The target is a Phage-Barnase-EndoU-ColicinE5/D-RelE like nuclease 2 domain-containing protein from the Patescibacteria group.

Target sequence: MDRIIIDAVDYRGHRVILTEKKWQEKSKQHPELKSKTFLKNLEDTIKNPEEVWEDYSDKSNKICCYKKYSKVSYVKVIIWCSSTPCNVVSAFETNKIKEEIYQPDIKRLK

Starting minibinder sequence: GIKVRVELDREDNAIRFEFEGVSEEEARRFYRELDREFGDYVSLYRDENGNYVIYVHDYPRVPPKKLEELKRRLSR

Modelled complex:
Amino acid sequence: MDRIIIDAVDYRGHRVILTEKKWQEKSKQHPELKSKTFLKNLEDTIKNPEEVWEDYSDKSNKICCYKKYSKVSYVKVIIWCSSTPCNVVSAFETNKIKEEIYQPDIKRLK
Amino acid sequence: GIKVRVELDREDNAIRFEFEGVSEEEARRFYRELDREFGDYVSLYRDENGNYVIYVHDYPRVPPKKLEELKRRLSR
Repeated sequence: MDRIIIDAVDYRGHRVILTEKKWQEKSKQHPELKSKTFLKNLEDTIKNPEEVWEDYSDKSNKICCYKKYSKVSYVKVIIWCSSTPCNVVSAFETNKIKEEIYQPDIKRLK
Repeated sequence: GIKVRVELDREDNAIRFEFEGVSEEEARRFYRELDREFGDYVSLYRDENGNYVIYVHDYPRVPPKKLEELKRRLSR
């Protein structure tokens, strides 16, 4: 049985989880995920994102949420919502929102 | 030559480079090369099989021909 390390209600009212298994997998690639501060910011980005885009790979079921935490630091959270609850499939720190990767055909949701 | 697999990772919207049979020093050289070329967010880690993996993030729209070109260049 997989433990849940984030269990939040997102900005739309949907339940979103991050499982321990996914967290362990992604922490190898994104070591900031091991930080308690980053996990709090991740959860906050789920609840209160500043920008939300449909994801290129699955416009109907997958979103990218972003929130700025410093002049040069954003949290990006990628959420898969084809099931209940929705699942965080990746999250990491980035230095900007590359809006051009979504243009012209990917919809901004927030 | 060097054995590398190059593909799109749709979970992260990243170009995934998986290198087999390379040393840590060789992997770090590839990391610096790809970081210089792409510049945004490039990560390097070692997977469960001992292979070095490099991700170049925020490239969801890479044509298959470009992936093949990268593979050929890095496999030399």

All structures and outcomes described here are computed with a structural model and remain untested by experiment.

## Variant 1

R16W+Y55T+K65E gives a predicted gain. On the binder's fourth strand, Thr55 hydrogen-bonds to target Gln29, against which tyrosine packed, and binder His57 now rests on target His30. Positions 16 and 65 make no steady contact before or after. A small polar side chain may suit the glutamine, although its contribution is not isolated. All three mutations enter the parent sequence, the best design so far.

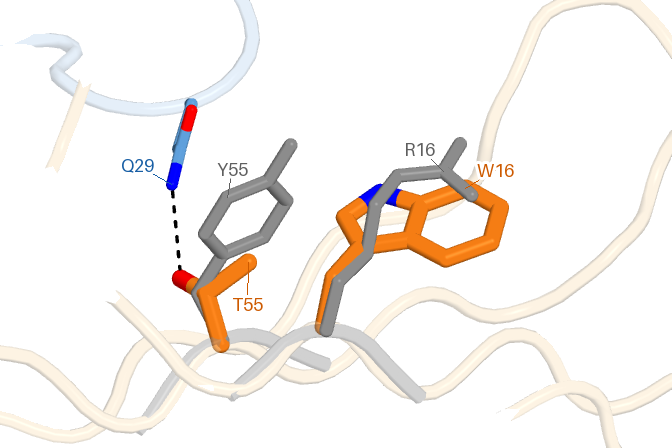
Y55T and R16W with target Gln29, showing old side chains in gray, new ones in orange and target residues in blue. The close-ups each come from a single predicted structure, whose polar contacts are dashed; the text follows the consensus of the predictions, so the two can differ.

## Variant 2

D40Y+Y45W+P60Y is computed to be strongly unfavorable. Binder Tyr40 cannot form aspartate's salt bridges to target Lys96 and Lys98, and Trp45 keeps target Gln29 but leaves Lys28. Binder Tyr60 gives up proline's packing on target Tyr56 and Ile101. The pose shifts, perhaps because the larger side chains cannot all be accommodated.

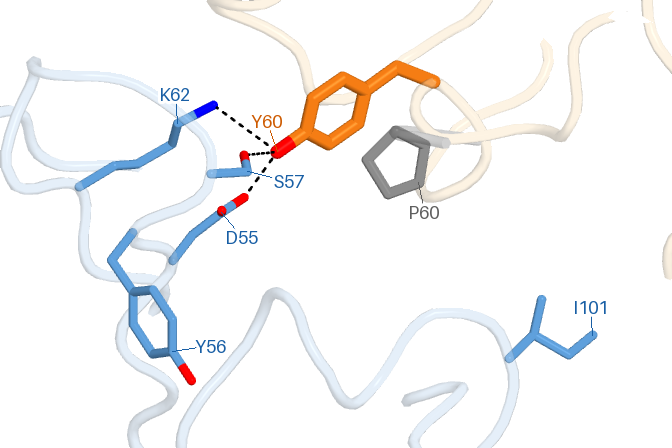
P60Y with target Asp55, Tyr56, Ser57, Lys62 and Ile101.

## Variant 3

D40N makes essentially no predicted difference, and the parent sequence stands. The neutral amide in this binder loop loses both salt bridges and only grazes target Thr94, Asn95 and Lys96. The charge therefore seems dispensable in this pose.

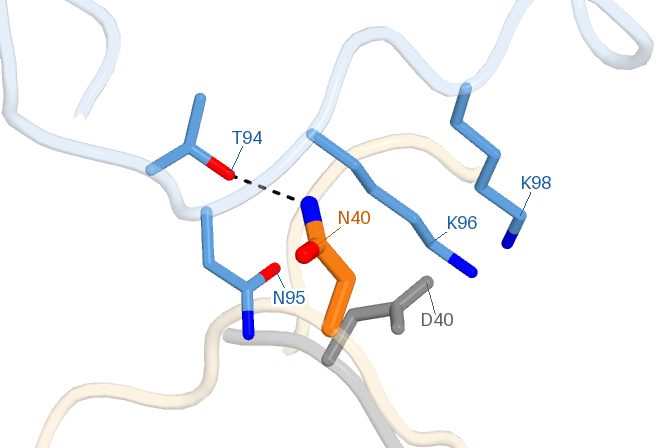
D40N with target Thr94, Asn95, Lys96 and Lys98.

## Variant 4

A large predicted loss follows D9Y. Asp9, on the binder's first strand, only brushes target Lys26 and Gln29, yet tyrosine leaves no reliable binding pose. Such faint contacts do not explain the result, though a short acid may suit these polar neighbors better than a bulky ring.

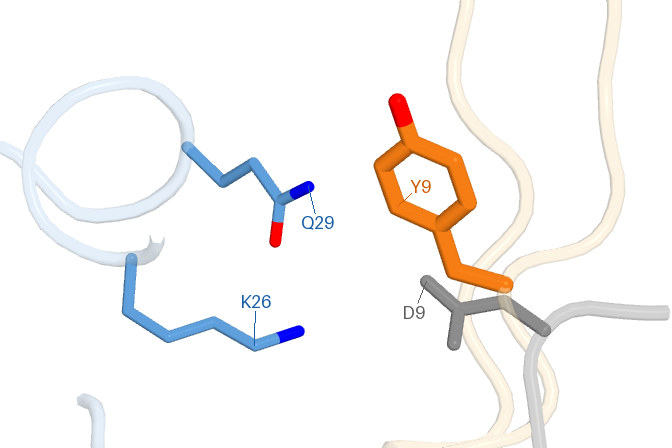
D9Y with target Lys26 and Gln29.

## Variant 5

N13R+D40W+H57V is computed to be highly unfavorable. Binder residue 13 trades a hydrogen bond to target Asp55 for packing on Tyr56 and Ile101, while Trp40 forfeits the lysine salt bridges. Binder Val57 keeps target Phe92 but loses histidine's contacts with Gln29 and His30. The pose shifts, and the added packing apparently fails to compensate.

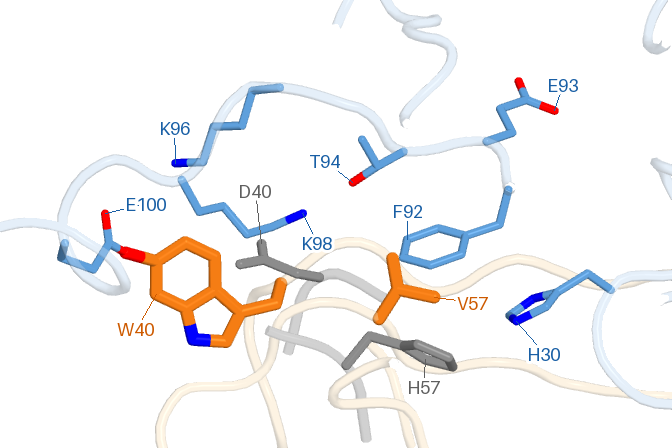
H57V and D40W with target His30, Phe92, Glu93, Thr94, Lys96, Lys98 and Glu100.

## Variant 6

A14S+S43N is computed to be favorable. On the binder's third strand, Asn43 hydrogen-bonds to the backbone of target Glu93, whereas serine merely skimmed Gln29. Binder Ser14 lightly touches target His30 and Phe92, where alanine had no steady contact.

The binder also repositions. Its Asp9 gains a salt bridge to target Lys26, which binder Asp12 loses, and a hydrogen bond to target Gln29. The longer amide at position 43 may anchor this arrangement, but neither mutation is tested alone. Both join the parent sequence.

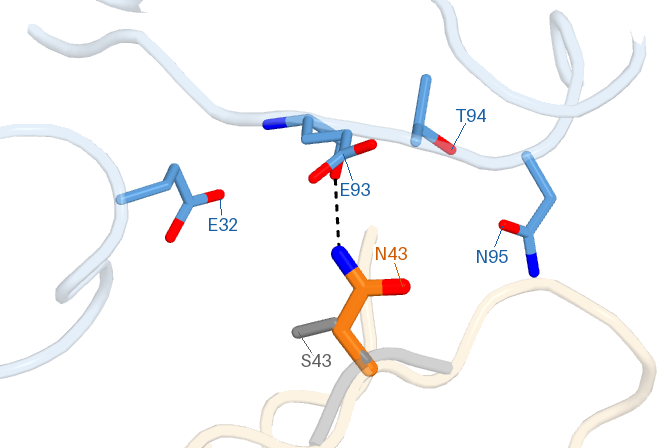
S43N with target Glu32, Glu93, Thr94 and Asn95, the old binder laid onto the new pose.

## Variant 7

D9L+Y45A brings a predicted loss. Binder Leu9 packs on target Gln29 but cannot reproduce aspartate's salt bridge or hydrogen bond. In the parent sequence, binder Tyr45 now lies against target Pro31 and Glu32 and hydrogen-bonds to Glu93, and alanine retains only Pro31. Both sites plausibly benefit from a polar group.

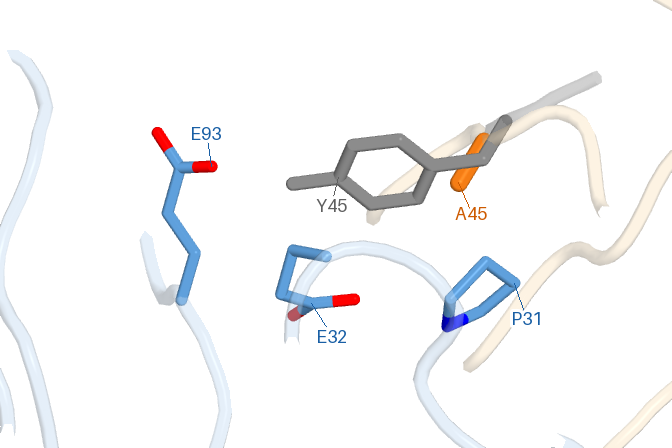
Y45A with target Pro31, Glu32 and Glu93.

## Variant 8

L8V yields a predicted gain and is carried forward. Neither side chain at this first-strand position steadily touches the target, but binder Asp47 and Val53 gain packing on target Pro31 and Gln29, respectively. The effect is presumably indirect, perhaps reflecting valine's preference for strands.

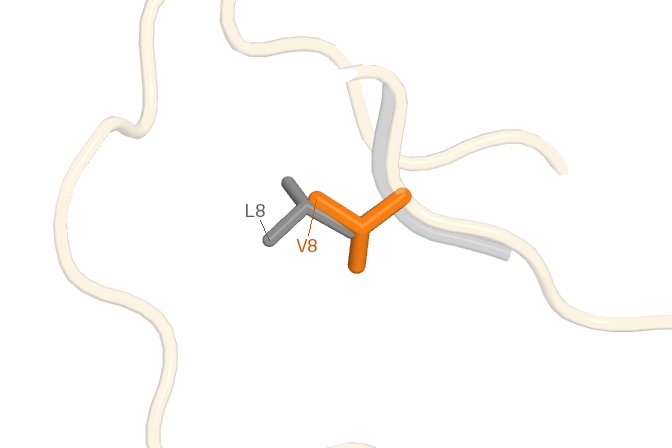
L8V, with no target residue close enough to be drawn.

## Variant 9

With E11R+Y45N+P60A, the predicted loss is severe, and no dependable pose emerges. Binder Glu11 forms salt bridges with target Lys22 and Lys26, which would be expected to repel arginine. The other mutations remove the binder's Tyr45 and Pro60 rings, both packing partners for the target, so the cause may be shared.

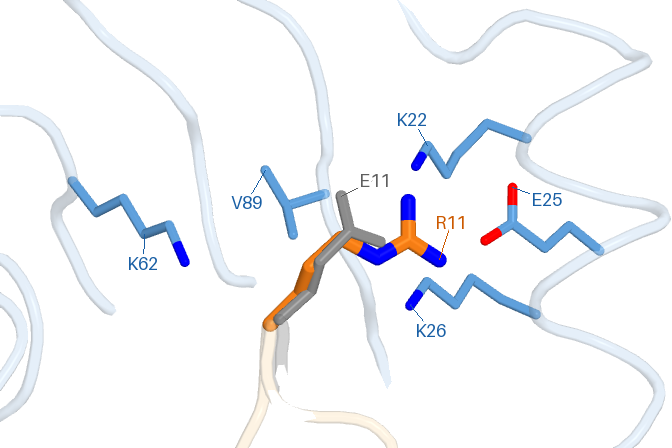
E11R with target Lys22, Glu25, Lys26, Lys62 and Val89, the variant laid onto the earlier pose.

## Variant 10

Y41F+Y45F produces a large predicted loss. Both binder rings still pack, Phe41 on target Lys96 and Lys98, and Phe45 on Gln29 and Pro31. Removing the hydroxyls, however, eliminates hydrogen bonds to target Glu100 and Glu93, and binder Asn43 loses its backbone partner. At least one hydroxyl thus appears important.

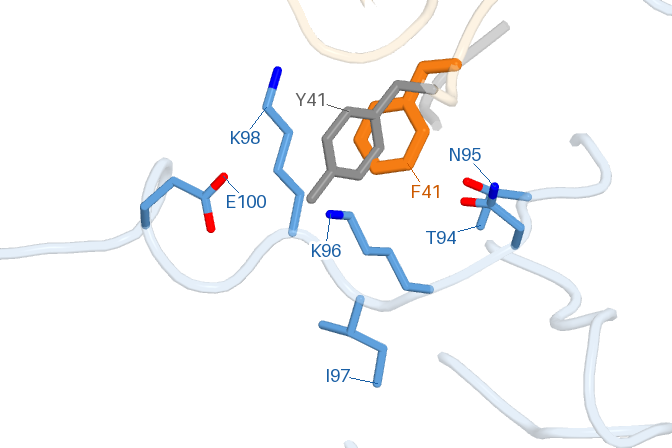
Y41F with target Thr94, Asn95, Lys96, Ile97, Lys98 and Glu100.

## Variant 11

D12N+Y45I+E48L is computed to be markedly unfavorable, leaving the binder without a credible pose. In the parent sequence, binder Asp12 hydrogen-bonds to target His30 and Ser90, and Glu48 pairs with target Lys34. Removing two negative charges along with the binder's Tyr45 ring and hydroxyl probably weakens several attachments at once.

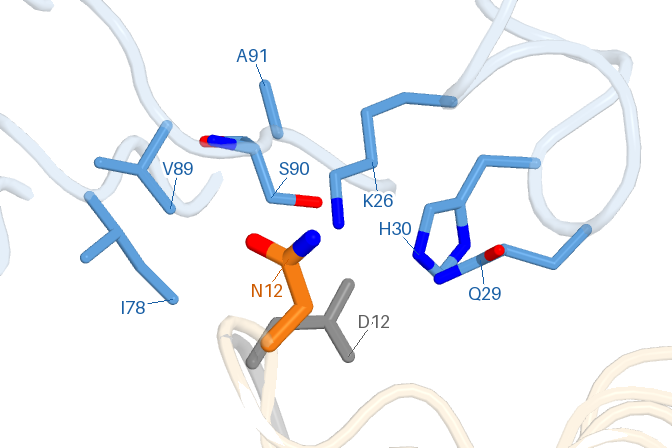
D12N with target Lys26, Gln29, His30, Ile78, Val89, Ser90 and Ala91, the variant laid onto the earlier pose.

## Variant 12

D58E causes a large predicted loss. This loop aspartate of the binder packs on and hydrogen-bonds to target Tyr56, forms a salt bridge with Lys76 and makes a backbone hydrogen bond to Lys98. Glutamate keeps only a glancing contact with Lys98. Since the charge is unchanged, one extra methylene seems enough to spoil the geometry.

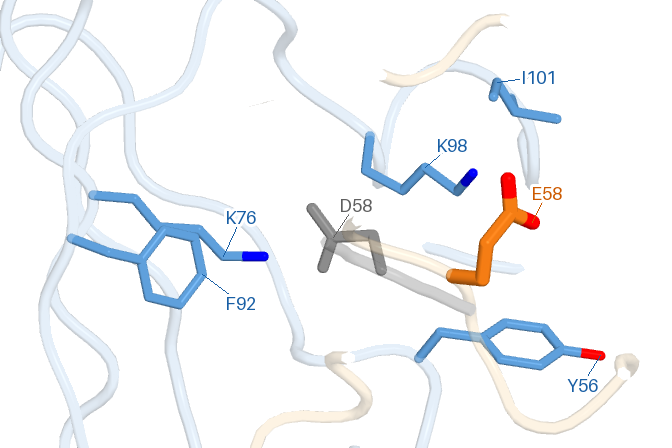
D58E with target Tyr56, Lys76, Phe92, Lys98 and Ile101.

## Variant 13

Y41D+Y59F is computed to be very unfavorable. Binder Asp41 hydrogen-bonds to target Thr94, abandoning tyrosine's packing on Lys96 and Lys98 and its bond to Glu100. Binder residue 59 only brushes target Lys98 with either ring, making position 41 the likelier cause.

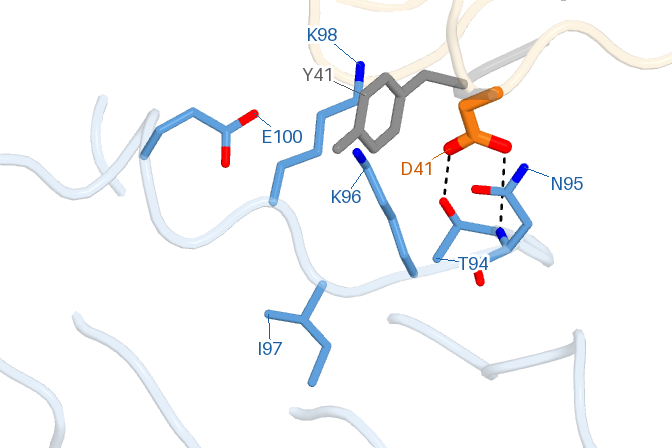
Y41D with target Thr94, Asn95, Lys96, Ile97, Lys98 and Glu100.

## Variant 14

For W16I+Y41D+V53L, the model predicts a heavy loss. Binder Ile16 preserves the packing that tryptophan now makes on target Gln29, and Leu53 preserves valine's on Gln29 and Pro31. Binder Asp41 again turns to target Thr94, suggesting that an acid cannot replace a ring lying against the lysines' hydrocarbon stems.

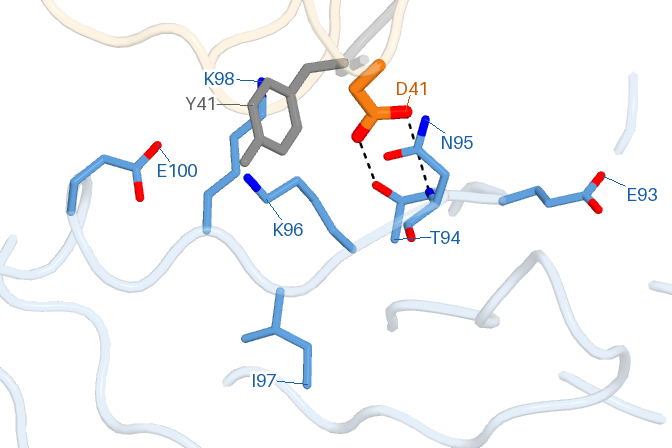
Y41D with target Glu93, Thr94, Asn95, Lys96, Ile97, Lys98 and Glu100.

## Variant 15

E11G+D40S+Y41F leads to a large predicted loss. Binder Gly11 keeps a backbone hydrogen bond to target Lys62 but loses the salt bridges to Lys22 and Lys26. Binder Ser40 gives up the bridge to target Lys96, and Phe41 the bond to Glu100. The pose shifts, probably because several polar anchors disappear together.

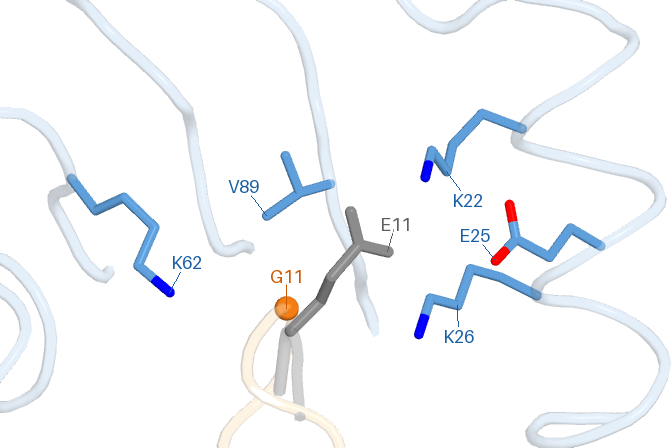
E11G with target Lys22, Glu25, Lys26, Lys62 and Val89.

## Variant 16

E48K+Y59W is computed to be strongly unfavorable. Reversing the charge at binder position 48 removes a salt bridge to target Lys34, and Trp59 loses tyrosine's faint contact with target Lys98. Binder Asn13 also detaches from target Tyr56 and Ser57. Charge repulsion and added bulk could both contribute.

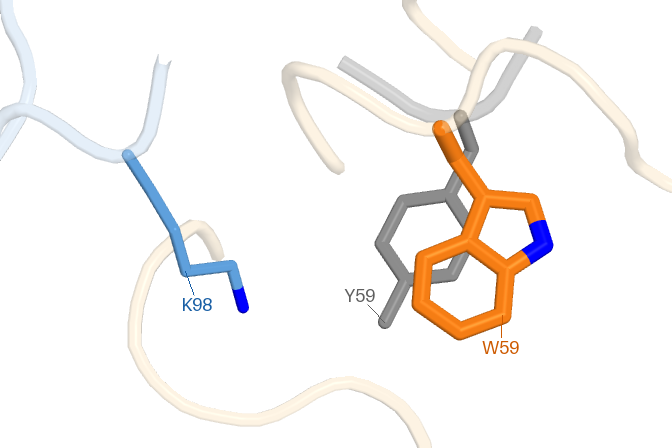
Y59W with target Lys98.

## The resulting design

The best design is variant 8, which carries L8V+A14S+R16W+S43N+Y55T+K65E and shows a large predicted gain over the start, with a confidently modelled interface.

Final sequence: GIKVRVEVDREDNSIWFEFEGVSEEEARRFYRELDREFGDYVNLYRDENGNYVITVHDYPRVPPEKLEELKRRLSR

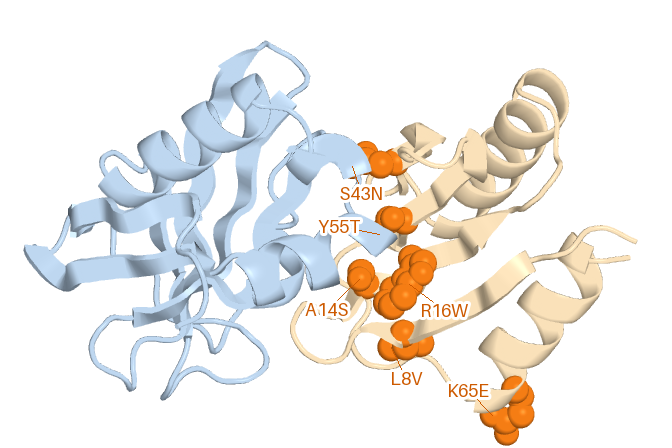
The final complex, with the target in pale blue, the binder in pale orange and side chains that differ from the start as orange spheres.

The predictions favor a binder that meets this lysine-rich surface with well-placed acids: Asp9 and Glu11 toward target Lys26 and Lys22, Glu48 toward Lys34, and Asp58 toward Lys76 and Tyr56. Single mutations support aspartate at positions 9 and 58, whereas the charge at position 40 appears optional, at least in the earlier pose.

The remaining interface preferences rest on combined mutations and are less certain. Binder positions 41 and 45 favor tyrosine, whose ring packs while its hydroxyl reaches target Glu100 or Glu93. Compact polar residues suit binder Asp12, facing target His30 and Ser90, and Asn43 and Thr55, which bond to the target's backbone. Binder His57 packs on target Phe92, and Pro60 on Tyr56 and Ile101. Behind the interface, valine is favored over leucine at binder position 8.

The predictions disfavor lengthening binder Asp58, placing bulk at position 9, removing the Tyr41 and Tyr45 hydroxyls together, and presenting positive charges to the target's lysines.